# Mutating a nanobody against a DUF3791 protein

The starting design is a nanobody that lies against the helices of a DUF3791 domain-containing protein from the FCB group, using its framework and all three CDR loops. All structures here are computed, and every statement about binding comes from a predicted interface score rather than a measurement.

Target: MRDQVLWRKTGRIVAMLADHLNIDVERALDILYNSHTYALLSNPDSGLQLQSDQYILADLLQELDV

Starting design: QVQLQESGGGLVQAGGSLRLSCAASGRTDSILFVAWFRQTPGKEREFVAAIIWRGSSTLYADSVKGRLTISRGNAKNTVSLQMNVLKPDDTAVYYCAALGIGPAGDSDYWGQGTQVTVSS

Numbering is sequential along each chain, and mutations always name binder residues. Binder F33, A35, F37, F47, A97 and L99 surround target W7. CDR2 meets target V25, E26, L29 and Y33, while in CDR3, D106 forms salt bridges with target R8 and R12, and D108 with target R8. Each design is built from and compared with the reference, the best so far.

## Design 1

What does A97Y + S107Q do?

Result: Predicted affinity falls sharply. In CDR3, A97 rests on target W7 and S107 grazes target R8. The mutant has no reliable pose, but tyrosine may be too large to sit beside the tryptophan.

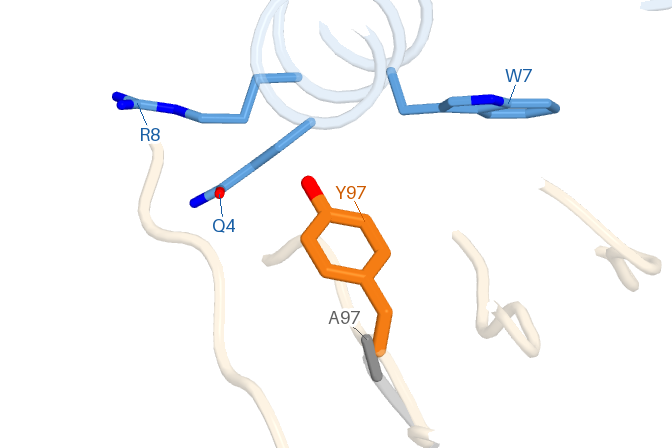
A97Y near target Q4, W7 and R8, with the old side chain gray, the new one orange and target residues blue. Each close-up shows one of several predicted models, with close polar atoms joined by dashes; the discussion ignores those that don't recur across predictions.

## Design 2

How does F33Y + A97R + D108Y fare?

Result: It comes out far behind in the prediction, with no dependable placement. Possible causes include a bulky charge and a new hydroxyl near target W7, and removal of the carboxylate paired with target R8.

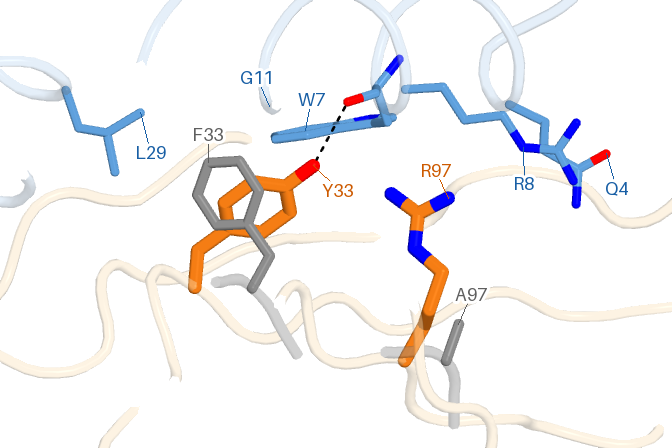
F33Y + A97R beside target W7, R8, G11 and L29.

## Design 3

What follows from L99R + D106G?

Result: Predicted binding is much weaker, and the pose is uncertain. L99 covers target W7, R8 and G11. Adding a positive charge there while removing D106's negative one plausibly repels the target's arginines.

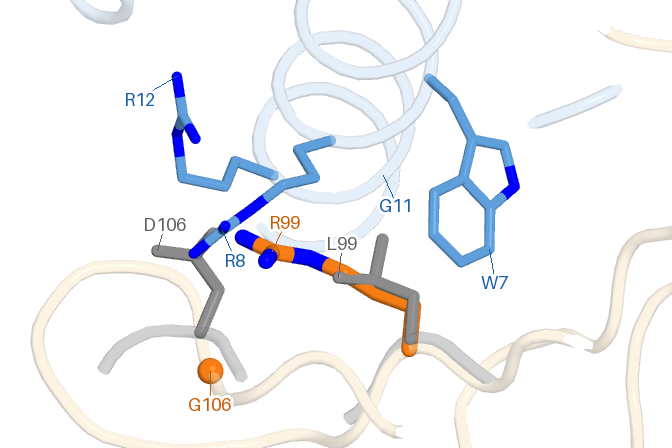
L99R + D106G overlaid on the reference pose, with target W7, R8, G11 and R12.

## Design 4

How does F33L + S57N compare?

Result: Predicted affinity is lower. The smaller L33 in CDR1 keeps target W7 but loses target G11 and L29. In CDR2, N57 gives up serine's packing and backbone hydrogen bond with target E26, only brushing target D30. Binder A97 and I101 also lose contacts.

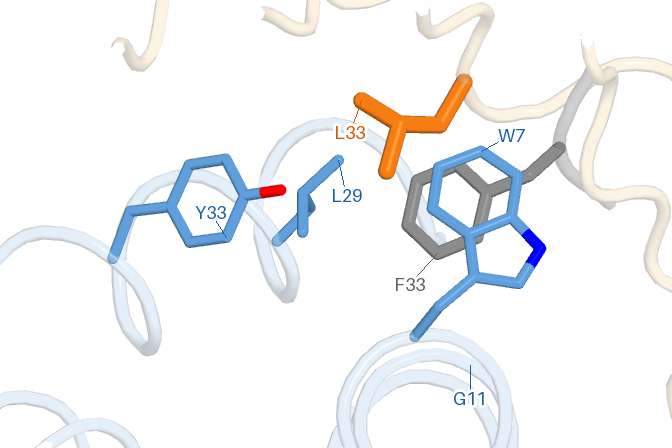
F33L among target W7, G11, L29 and Y33.

## Design 5

What happens with G55N + A98W?

Result: The design is far inferior by the score and cannot be placed reliably. G55 hardly reaches target E26, and A98 hardly reaches target W7, so the contacts do not explain the loss. The large tryptophan might disturb the base of CDR3.

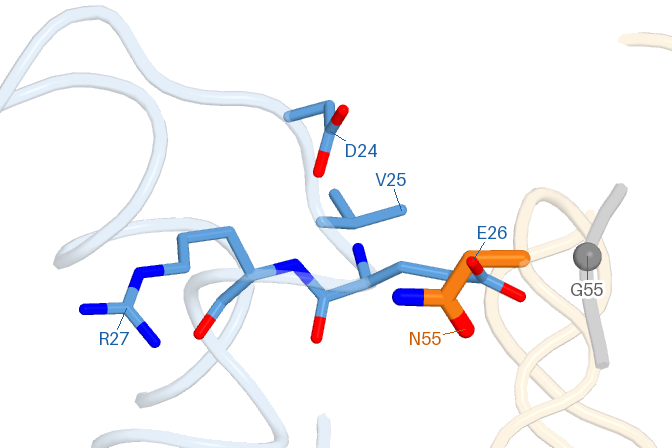
G55N overlaid on the reference pose, near target D24, V25, E26 and R27.

## Design 6

What is the effect of I52R + L99Y + D108Y?

Result: Predicted affinity falls steeply, and no clear pose emerges. Arginine replaces a nonpolar partner of target V25 and L29, one tyrosine adds bulk by target W7, and the other removes a charge facing target R8. Any of these could contribute.

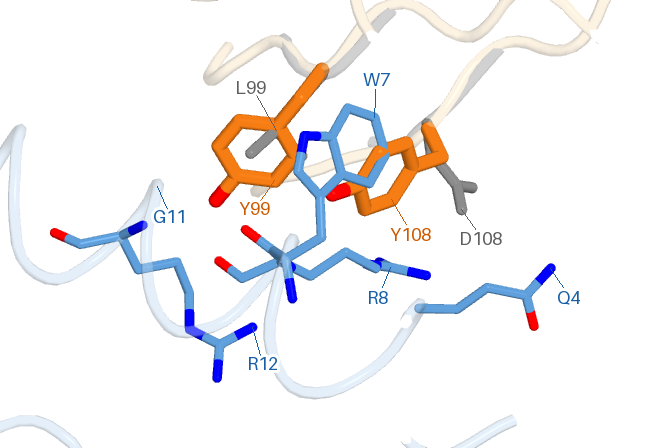
L99Y + D108Y overlaid on the reference pose, by target Q4, W7, R8 and R12.

## Design 7

Where does L32F + I52L land?

Result: Predicted binding is stronger, and this becomes the reference. F32 in CDR1 keeps target G11 and V25 and adds target V14 and A15, while L52 retains isoleucine's partners. The ring probably fills this nonpolar patch more fully, although neither mutation is tested alone.

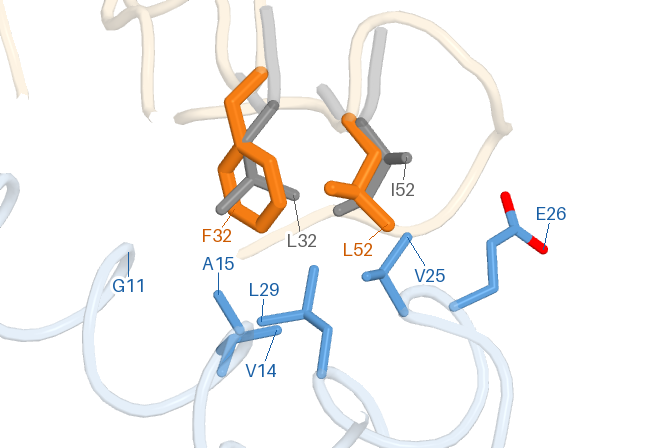
L32F + I52L against target G11, V14, A15, V25, E26 and L29.

## Design 8

What does F33N + G55K + L59F bring?

Result: Predicted affinity is far lower, with no trustworthy pose. In the reference, F33 touches target W7, T10, G11 and L29, a largely nonpolar surface that asparagine may suit poorly. F59 could also crowd target L29 and Y33.

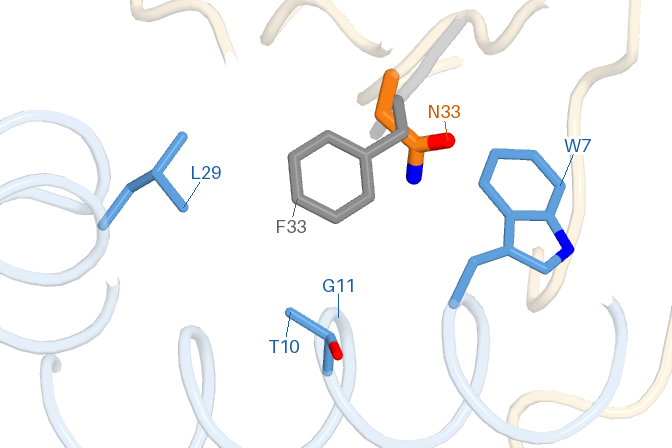
F33N overlaid on the reference pose, with target W7, T10, G11 and L29.

## Design 9

How does S57Y + L99I turn out?

Result: It comes out well behind in the prediction, its placement unresolved. S57 lies against target E26 and L29, where tyrosine may not fit. Isoleucine branches closer to the backbone than leucine and could upset packing against target W7 and R8.

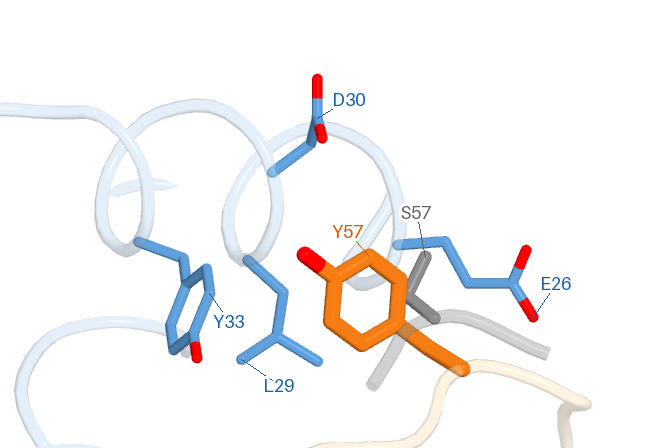
S57Y near target E26, L29, D30 and Y33.

## Design 10

What changes with F32V + A98L + I101V?

Result: Predicted binding is far weaker. V32 merely skims target G11, leaving the patch that phenylalanine covers, a likely cost. L98 stays marginal, V101 shifts from target G11 to R12, and binder D106 loses its bonds to target R8.

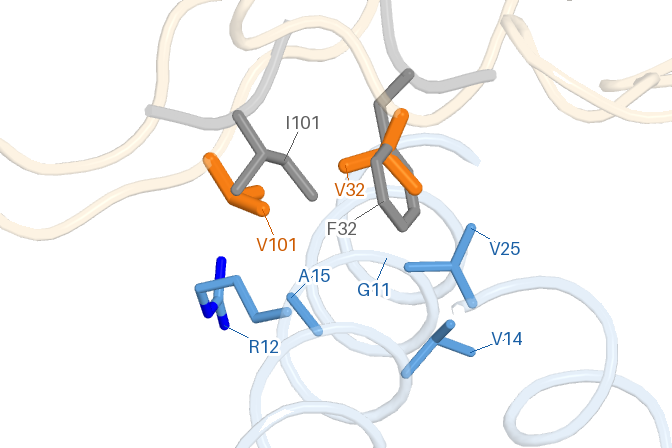
F32V + I101V with target G11, R12, V14, A15 and V25.

## Design 11

What comes of S56T + T58A + I101L?

Result: Predicted affinity rises, and all three mutations join the reference. T56 keeps the backbone hydrogen bond to target E26, and A58 remains peripheral. L101 moves from target G11 to R12, where binder D106 loses its packing. These modest shifts do not clearly explain the gain.

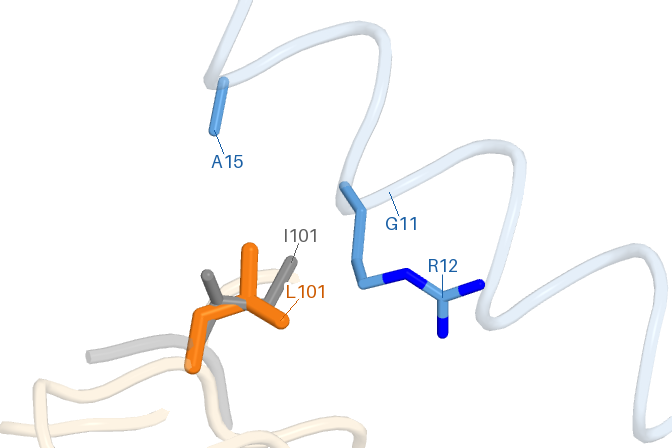
I101L beside target G11, R12 and A15.

## Design 12

How does A35V + G55R perform?

Result: By the score it is far inferior. R55 gains contact with target E26, but neither V35 nor binder A97 now rests on target W7. Valine's extra bulk may spoil the fit around that ring.

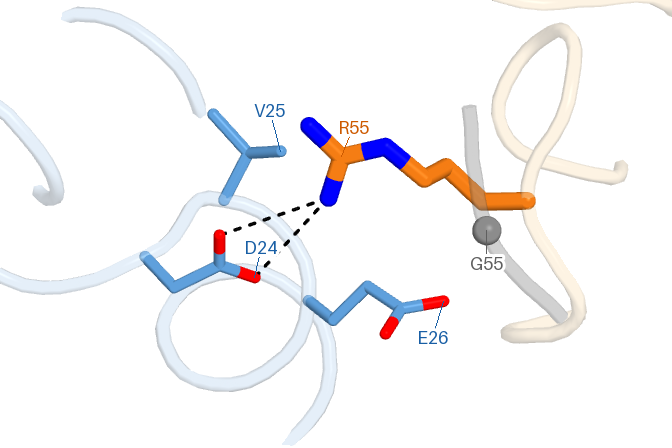
G55R near target D24, V25 and E26.

## Design 13

What does G55Y + A98M + D106K do?

Result: Predicted affinity is about unchanged, so the reference stays. K106 gives up the salt bridges to target R8 and R12, Y55 settles against target V25 and E26, and M98 remains marginal. Either those bridges are dispensable or the new packing offsets their loss.

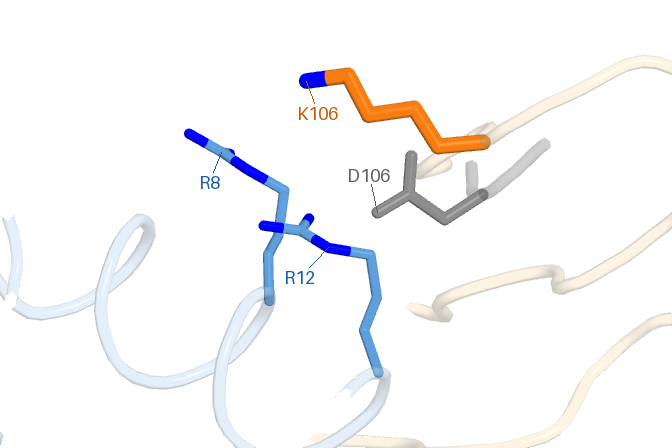
D106K with target R8 and R12.

## Design 14

How does F32H + L59R + S107Y compare?

Result: Predicted binding is much weaker. The more polar H32 keeps only a glancing contact with target V25. R59 trades target L29 for packing and a hydrogen bond with target Y38, and Y107 makes no lasting contact. Lost nonpolar packing probably outweighs the new bond.

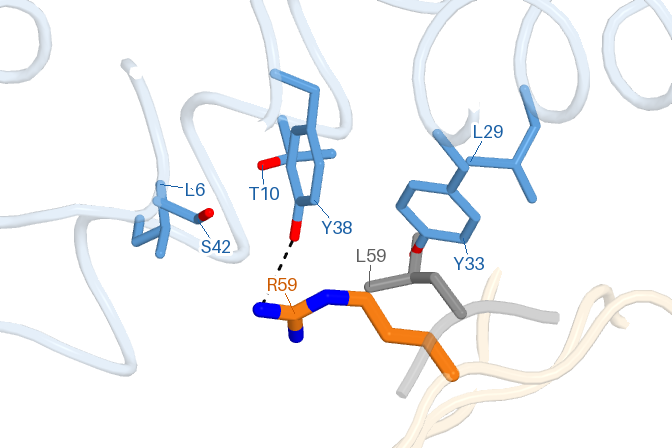
L59R among target L29, Y33 and Y38.

## Design 15

What follows from L52S + A97V?

Result: Predicted affinity falls a long way. S52 hydrogen-bonds to target E26 but lacks leucine's packing on target V25, E26 and L29. Binder T56 and S57 each lose a bond to that glutamate, and V97 loses target W7. Both sites may contribute.

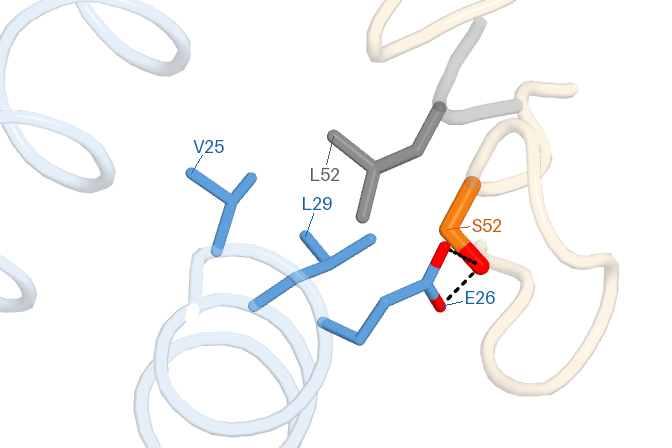
L52S by target V25, E26 and L29.

## Design 16

Where does F32Q + F33H + L52H land?

Result: It comes out far behind in the prediction, without a credible pose. All three mutations put polar groups where the reference covers target W7, V14, V25 and L29, which likely erodes hydrophobic packing.

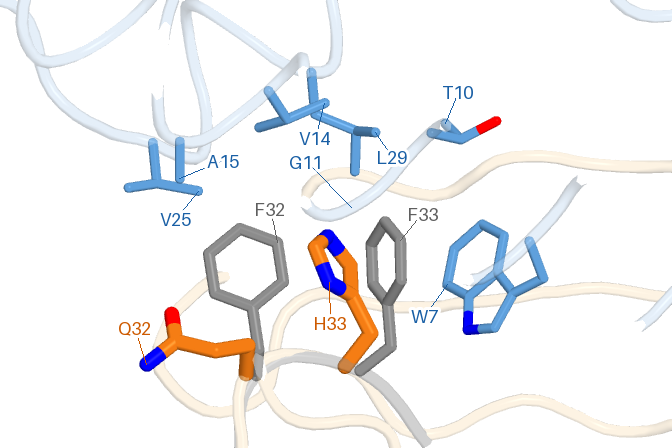
F32Q + F33H near target W7, G11, V14, V25 and L29.

## Design 17

What happens with F33M + G100E + G102S?

Result: Predicted affinity is higher, making this the reference. M33 keeps only target W7, while binder S57 gains a hydrogen bond to the backbone of target E26. E100 and S102 have no stable target partner, so the cause is unclear. Replacing glycines may stiffen CDR3, and glutamate may complement the target's arginines from a distance.

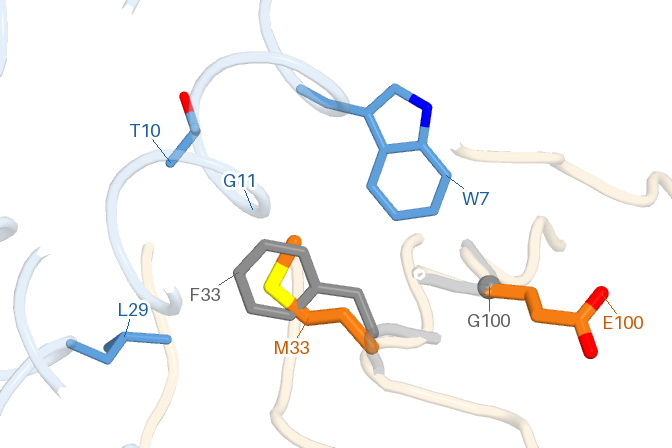
F33M + G100E with target W7, T10, G11 and L29.

## Design 18

How does M33V + L52F + S57N fare?

Result: Predicted binding is far weaker, and the pose is unreliable. Asparagine may disrupt S57's hydrogen bonds with target E26 and D30. Valine also shortens the side chain facing target W7, and phenylalanine adds bulk near target V25 and L29.

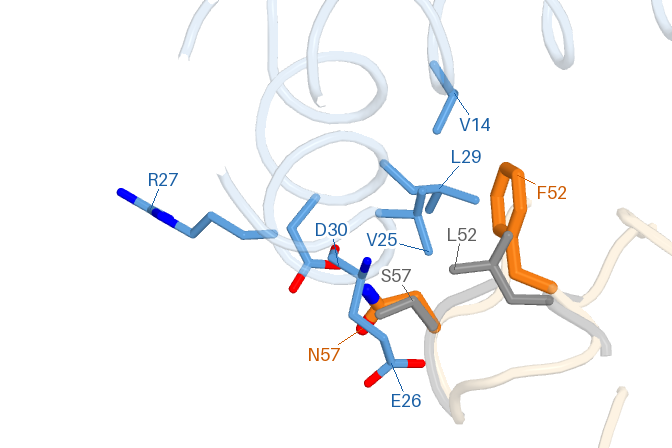
L52F + S57N overlaid on the reference pose, near target V25, E26, L29 and D30.

## Which design is best overall?

Design 17 is, and its predicted affinity is far higher than the start's, with a confidently modelled interface. It carries L32F + F33M + I52L + S56T + T58A + G100E + I101L + G102S.

Final design: QVQLQESGGGLVQAGGSLRLSCAASGRTDSIFMVAWFRQTPGKEREFVAAILWRGTSALYADSVKGRLTISRGNAKNTVSLQMNVLKPDDTAVYYCAALELSPAGDSDYWGQGTQVTVSS

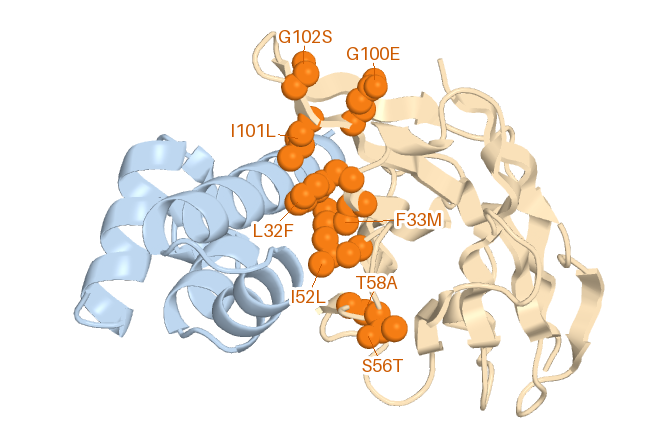
The final complex, with the target pale blue, the binder pale orange and the changed side chains as orange spheres.

## What does this target want from a binder?

Because the mutations come in groups, preferences at single positions are inferences. The predictions favor a close nonpolar fit around target W7, made by binder M33, F37, F47 and L99 with small alanines at 35 and 97. They also favor phenylalanine at binder position 32 over target G11, V14, A15 and V25, and aliphatic side chains at binder positions 52 and 59 against target L29.

Among polar contacts, the favored design keeps binder S57 bonded to target E26 and D30, and binder D108 paired with target R8. Binder L101 and D106 meet target R12, though D106 appears replaceable in at least one combination. The predictions argue against enlarging binder positions 35, 57 or 97, shrinking 32, or putting polar side chains at 32, 33, 52, 59 or 99.